# A helical minibinder against ribosome-binding factor A

The starting design was a 72-residue minibinder that laid three of its helices against ribosome-binding factor A from the Parcubacteria group. All structures and outcomes described here were predicted by computation, and none was measured.

Target sequence, possibly a single domain of the protein: MASVDRINDLILEEVAMAINREVRIEDSLITITYVQCSPDLKTARIGFSVLPDKLAGTAMRKLEASTSELVAVLRKRTKLRKIPKITWEFDATEREASKIEELIKVANQE

Starting binder: MEELRKAYEKVVQEAKNDPSLTAEQIIKKMNDVQDSPEYLALLNKDLSKAEKKEFLAINKEYFEKLRAVINQ

In silico complex, binder last:
């Protein structure tokens, strides 16, 4: 079954490996938390977290700047005919808990 | 992968045992592990699917352990 779930797992695995090789921000740690492809596999939302979380904007910009290299790695490593267009999303679970408990929620925690 | 886990565990234990370490110093210790020749050699191997899953699971586990130490 070539389900969207299998594609999500494949992309998550290979993006995470590529980030460990290609994406460095001094004094930070970046982890990939989720991948969600559209059903037609044309787009993918990729969630990340960073320590310290104050570097979320910096991490976002670095990931955006590295996207073309990451896509090239994905094309080589996954053998997918077309790589989805990547949109990066910051996963702010801990940051939101400390700042915005009275607000909401929570799309980032789902 | 045991060497990687041991290196990460050492950083977590140092952070727990030395309250004078700042979050920045703790994260730098993890960056030093990830800049080591052993780590880079691991990244350059042609890892099996199972090995990639194990490597990423270890990294995620220790990201969360460090977050807990830093935020707590």
């Amino acid at each position: 079954m070539a389900s969207v779930d299998r594609i999500n797992d494949l992309i998550l695995e290979e993006v995470a490996m590529a980030i460990n090789r290609e994406v460095r921000i001094e004094d930070s740690l970046i982890t990939i938390t989720y991948v969600q492809c559209s059903p037609d596999l044309k787009t993918a939302r990729i969630g990340f977290s960073v320590l310290p979380d104050k570097l979320a904007g910096t991490a976002m910009r670095k990931l955006e700047a590295s996207t073309s290299e990451l896509v090239a790695v994905l094309r080589k490593r996954t053998k997918l005919r077309k790589i989805p267009k990547i949109t990066w999303e910051f996963d702010a679970t801990e940051r939101e808990a400390s700042k915005i408990e009275e607000l909401i929620k929570v799309a980032n925690q789902e | 992968m045991e060497e990687l886990r041991k290196a990460y565990e050492k950083v977590v234990q140092e952070a727990k045992n030395d309250p004078s370490l700042t979050a920045e110093q703790i994260i730098k210790k993890m960056n030093d592990v990830q800049d080591s020749p052993e780590y880079l050699a691991l990244l350059n191997k042609d890892l099996s699917k199972a090995e990639k899953k194990e490597f990423l699971a270890i990294n995620k586990e220790y990201f969360e352990k460090l977050r807990a130490v830093i935020n707590q």

Binder helix 4 spanned two surfaces. Its K49, K52, F55, L56 and N59 met the target helix bearing E13, E14, M17 and N20, while its F63 and R67 lay on the target strands around L29, T31, S49 and L51. Helix 2 presented I27, M30, N31 and D35 to the region from target R24 to L29, and helix 3 brought Y39 and L43 alongside target N20 and R21.

Each trial altered the working design, meaning the best variant up to that point.

## The target helix and nearby loops

In trial 1, K45->G left the ranking about the same. This binder loop position had no lasting contact with the target as either lysine or glycine, so the side chain appeared dispensable. The mutation was not kept.

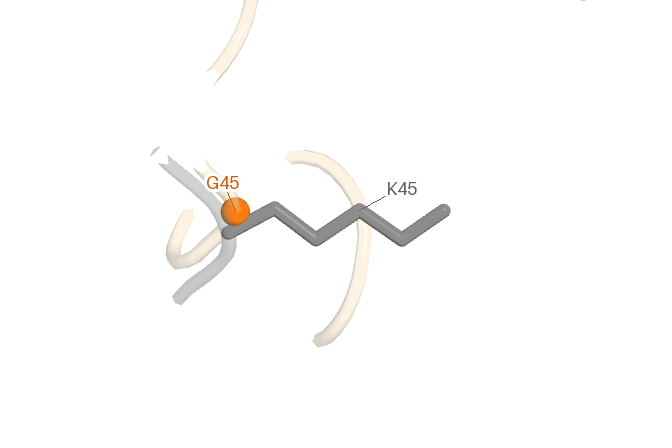
K45->G, with no target residue near enough to draw; close-ups show old side chains in gray, new ones in orange and target residues in blue. Dashes in these pictures mark polar contacts in a single prediction; the text counts only contacts that most of the models share.

Trial 2 paired K52->G with N59->I in helix 4 and ranked worse. Glycine gave up the lysine's salt bridge to target E14 and most of its packing on M17, while isoleucine could not replace the asparagine's hydrogen bond to target N20. Either loss could have mattered, as could glycine's tendency to loosen a helix.

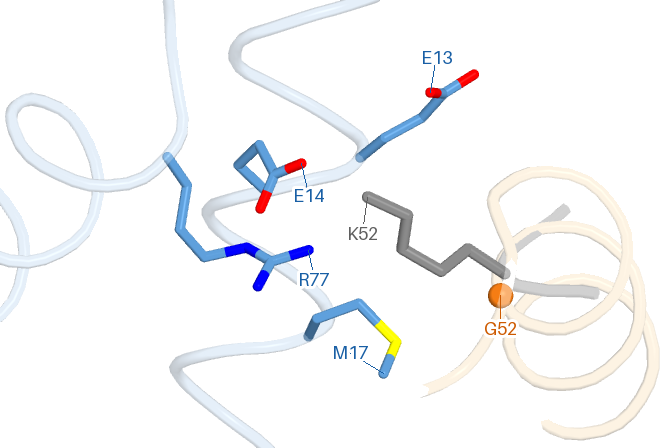
K52->G beside target E13, E14, M17 and R77.

K28->H, D35->K and D46->W made no real difference to the ranking in trial 3. On helix 2, H28 formed a hydrogen bond to target D27, and the charge reversal at position 35 exchanged a salt bridge with target R24 for one with E26. Binder loop position 46 remained unengaged. With both charges on offer, the target seemed able to suit either partner. The starting design stayed in place.

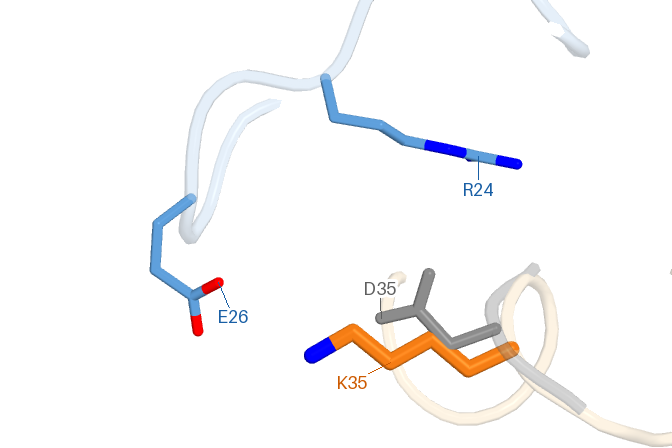
D35->K with target R24 and E26.

## The face of the target strands

With L66->K alone, trial 4 ranked far worse. The helix 4 leucine had only grazed target L29 and L51, yet the lysine variant could not be placed reliably on the target. A charge may have been costly beside those nonpolar residues, or may have upset the binder's own packing.

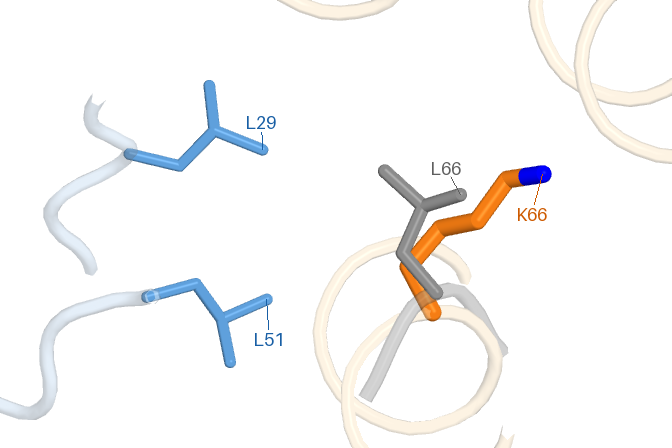
L66->K near target L29 and L51.

Trial 5 combined I27->W, K28->E and F63->E and was far inferior by the score. Again, no dependable binding arrangement emerged. Binder F63 had covered target L29, T31 and S49 through L51, and binder I27 had fitted against target D27, S28, L51 and P52. Charge on a largely nonpolar patch, excess bulk at position 27 and repulsion between binder E28 and target D27 were all plausible causes.

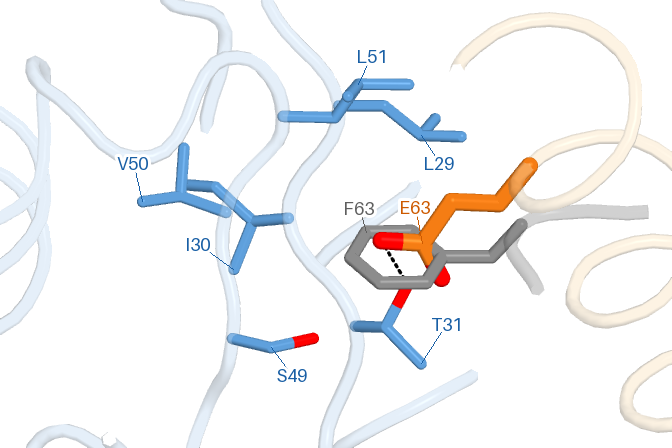
F63->E over target L29, I30, T31, S49, V50 and L51.

N44->Y, L66->I and R67->Q together ranked better in trial 6. On helix 3, tyrosine reached target R21, which asparagine had not engaged. On helix 4, I66 kept a light touch on target L29 and L51, while Q67 stayed against target L51 and E94 but lost the arginine's hydrogen bond to S49. An aromatic ring lying along an arginine could explain the gain, although no mutation was tested alone. All three entered the working design.

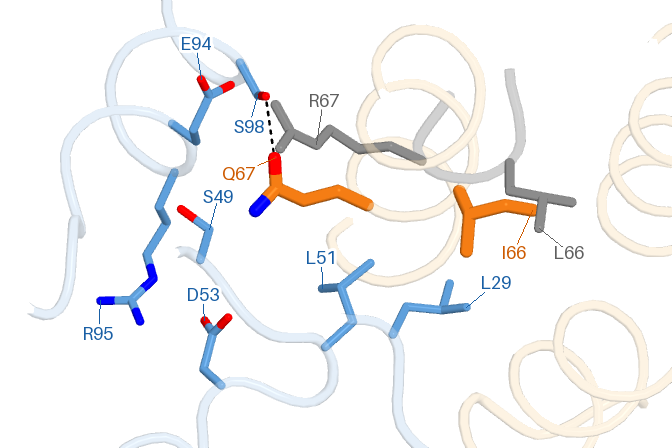
R67->Q and L66->I among target residues including L29, S49, L51 and E94.

## Helices 3 and 4 along the target helix

Trial 7, comprising K28->L, Y39->S and K49->N, ranked worse than the new working design. Binder L28 gained packing on target D27, but the shorter side chains at 39 and 49 lost a hydrogen bond to target N20 and a salt bridge to target E13, respectively. Links from binder E24 to target K54 and from binder N31 to the target D27 backbone also disappeared. The polar losses probably outweighed the added packing.

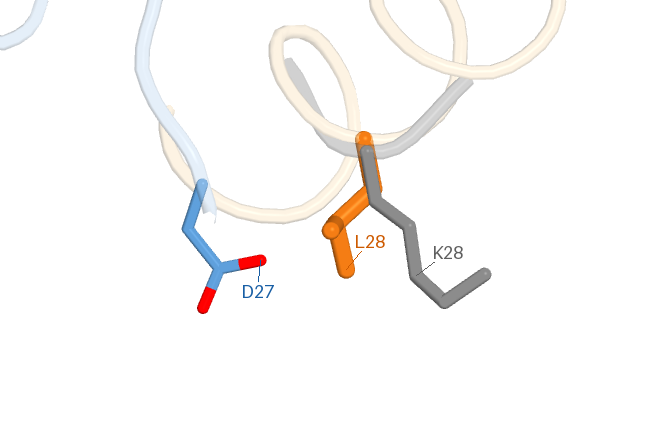
K28->L next to target D27.

In trial 8, K28->S and Y44->F came out about level with the working design and were not retained. Serine brushed target D27 much as lysine had, and phenylalanine rested on target R21 like tyrosine. The tyrosine hydroxyl therefore seemed to contribute little.

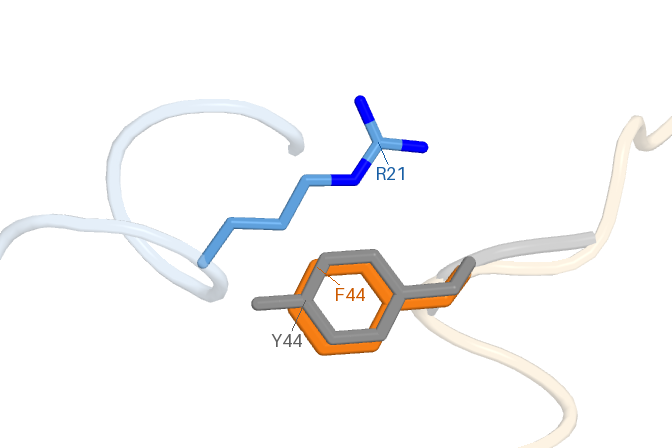
Y44->F beside target R21.

L43->P, E64->D and Q67->R made trial 9 inferior by the score. Binder L43 had packed against target N20 and R21 and made a backbone hydrogen bond to R21, whereas proline, which can distort a helix, only skimmed target M17 and R21. Binder D64 avoided a close approach to the like-charged target E94, and the restored R67 met target L51 without regaining its bond to S49. Proline was a likely but unproven cause, with new packing of binder Y39 on target N20 apparently too little to compensate.

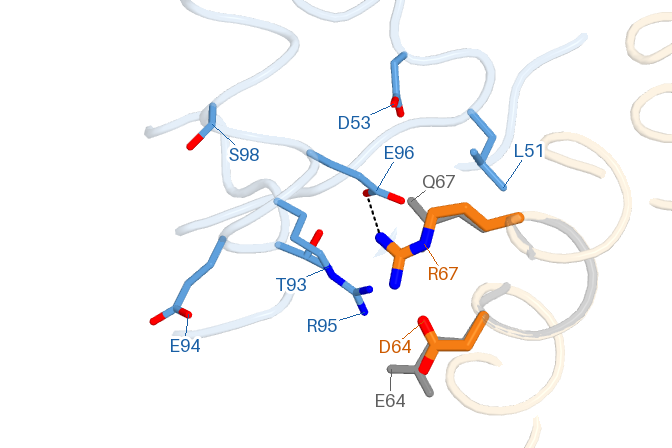
Q67->R and E64->D near target residues including L51 and E94.

Trial 10 introduced L40->F, K52->Q and F55->W, and it ranked worse. Position 40 stayed at the fringe of target R24. Glutamine preserved packing on target M17 but, being neutral, lost the salt bridge to E14. Tryptophan spread across target A16, M17 and N20, while binder L56 left A16 and M17 for target L12, and binder Q67 parted from target E94. The missing charge, crowding by the larger ring, or both may have been responsible.

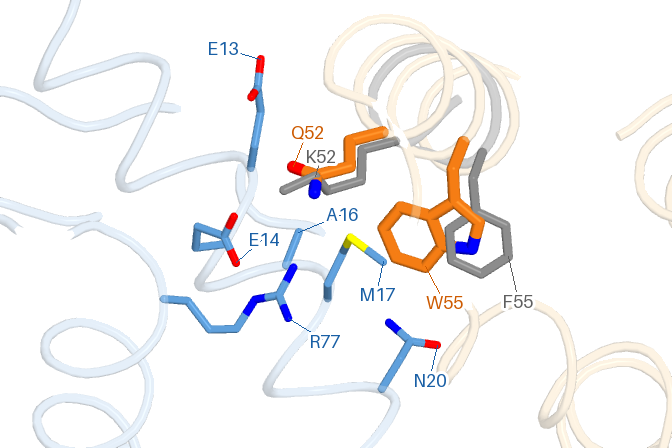
K52->Q and F55->W facing target E13, E14, A16, M17, N20 and R77.

## The rim of the interface

The ranking was essentially unchanged by D46->H in trial 11. Neither residue made a persistent contact from this binder loop position, in keeping with the earlier tryptophan. The working design retained D46.

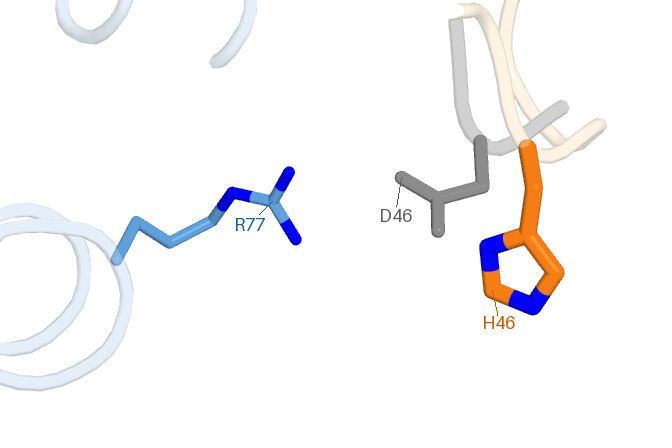
D46->H with target R77.

Trial 12 joined K45->G to N71->H and was superior by the score. Position 45 remained marginal to target R21. At the end of helix 4, histidine came lightly against target L51, D53, T93 and R95, where asparagine had made no stable contact. Since K45->G alone had been neutral in the starting design, histidine was the likelier contributor, although such faint contacts offered only a partial explanation. Both mutations were carried forward.

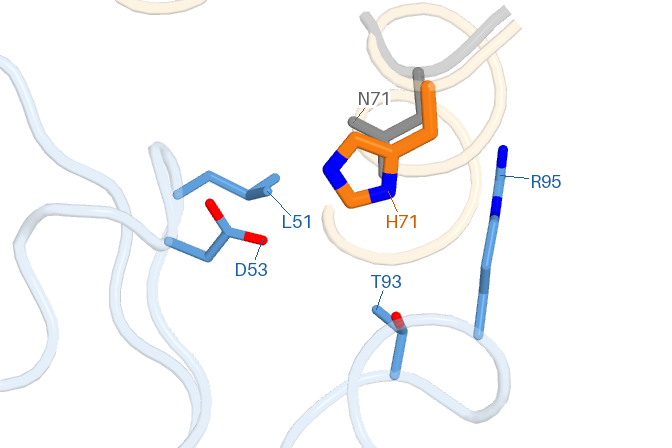
N71->H near target L51, D53, T93 and R95.

In trial 13, I66->V ranked about even with the working design. Isoleucine by now rested against target L51, and valine did the same, suggesting that a slightly smaller nonpolar side chain sufficed. Isoleucine stayed.

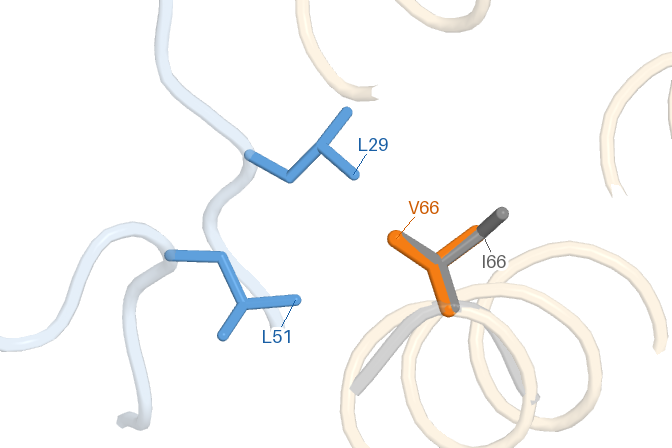
I66->V beside target L29 and L51.

D35->S, in trial 14, had no clear effect on the ranking and was not adopted. Serine lost the salt bridge to target R24, and the bridge between binder E24 and target K54 vanished too. These ion pairs apparently added little, as is common where water competes for charged groups.

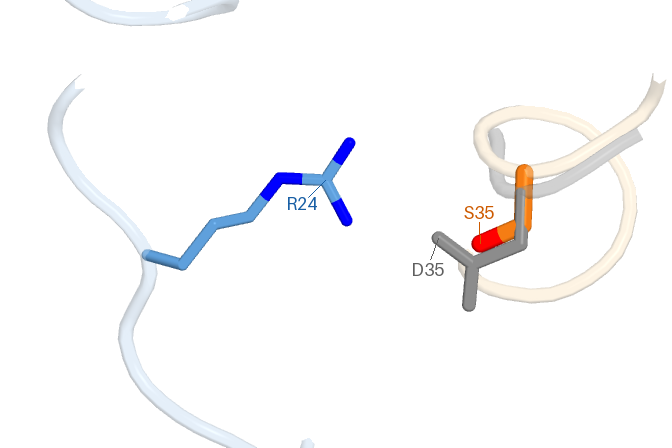
D35->S with target R24.

## Around target T31 and the S28 loop

Trial 15 tested E64->F, which ranked better. The helix 4 glutamate had no steady partner in the working design, whereas phenylalanine settled on target T31. The ring probably extended the nonpolar contact made by neighbouring binder F63, and removing an acid near target E94 may also have helped. F64 joined the working design.

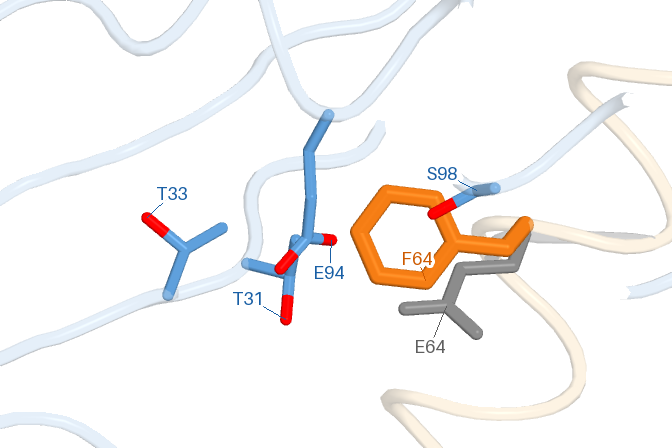
E64->F with target T31, T33, E94 and S98, the earlier binder overlaid on the new pose.

N31->K, F64->E and H71->N left trial 16 far inferior by the score. The two reversions removed the ring from target T31 and traded light contacts with target L51 and D53 for one with R95. Binder K31 kept the hydrogen bond to the target S28 backbone and added packing on S28 and L29, but brought a positive charge close to target R24. That repulsion may have compounded the cost of the reversions.

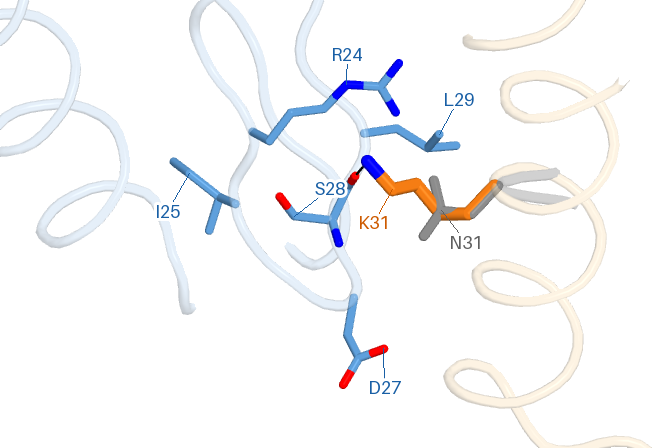
N31->K among target R24, I25, D27, S28 and L29.

In trial 17, N31->W with F63->I ranked far worse. Isoleucine retained only target L29 from the phenylalanine's broad footprint. Tryptophan lay along target E26 to S28 and bonded to the backbone of I25 instead of S28. The binder shifted: its K28 and Q34 gained contacts, but its I27 left target D27 and S28, and its F64 left target T31. Losing the flat ring, adding bulk at the loop, or both could have unseated it.

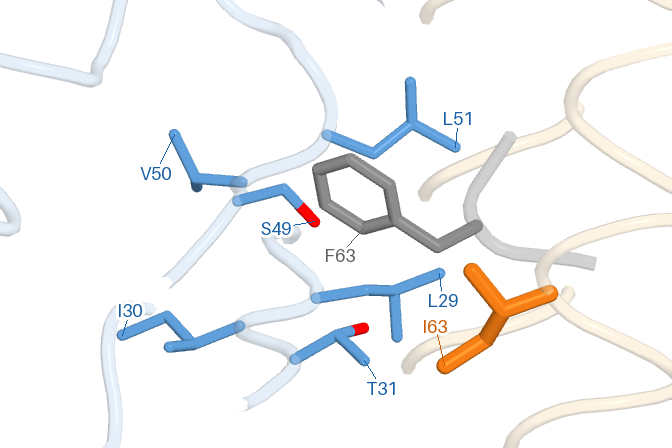
F63->I over target L29, I30, T31, S49, V50 and L51.

F64->K ranked worse in trial 18. Lysine found no lasting contact to replace the ring's packing on target T31, which supported the value of a nonpolar surface there. Elsewhere, binder E24 lost its salt bridge to target K54 and approached the like-charged target D27. The working design kept F64.

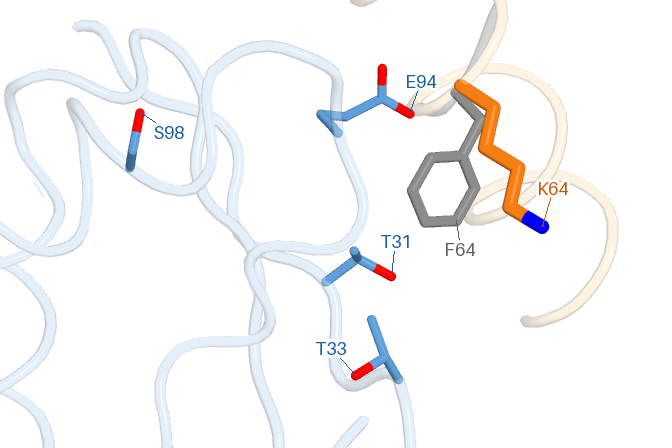
F64->K near target T31, T33, E94 and S98.

## The interface as a whole

The best design was that of trial 15, which ranked far better than the start and had a confidently predicted interface. It carried N44->Y, K45->G, E64->F, L66->I, R67->Q and N71->H.

Final binder: MEELRKAYEKVVQEAKNDPSLTAEQIIKKMNDVQDSPEYLALLYGDLSKAEKKEFLAINKEYFFKIQAVIHQ

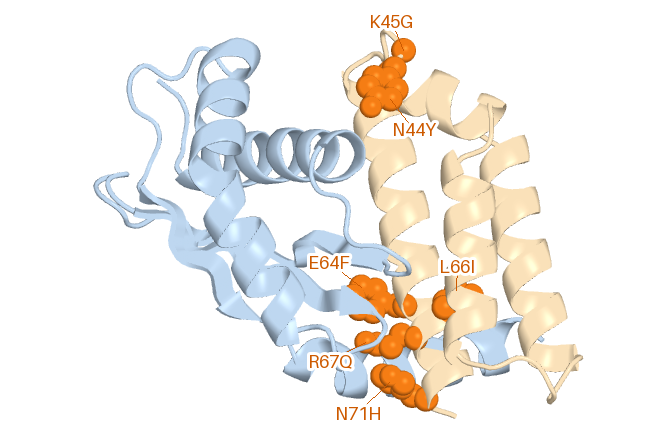
The final complex, with the target in pale blue, the binder in pale orange and side chains that differ from the start as orange spheres.

On the target strands, the predictions favored broad nonpolar coverage: phenylalanine at binder position 63, another at 64 against target T31, and an aliphatic residue at 66 beside target L51. Binder I27 and M30 flanked this patch, N31 bonded to the target loop backbone, and H71 appeared useful at the rim.

Along the target helix, they favored binder L43 and an aromatic residue at 44 against target R21, a lysine at 52 paired with target E14, and binder F55 and L56 on target M17. Keeping binder Y39, K49 and N59 was also preferred, although the evidence along this helix came from combined mutations. Binder positions 28, 35, 45 and 46 tolerated change.

The predictions most directly disfavored lysine at binder positions 64 and 66. Combined mutations also argued against replacing the ring at 63, placing tryptophan at 27, 31 or 55, adding positive charge at 31, and putting proline or glycine into the contacting helices.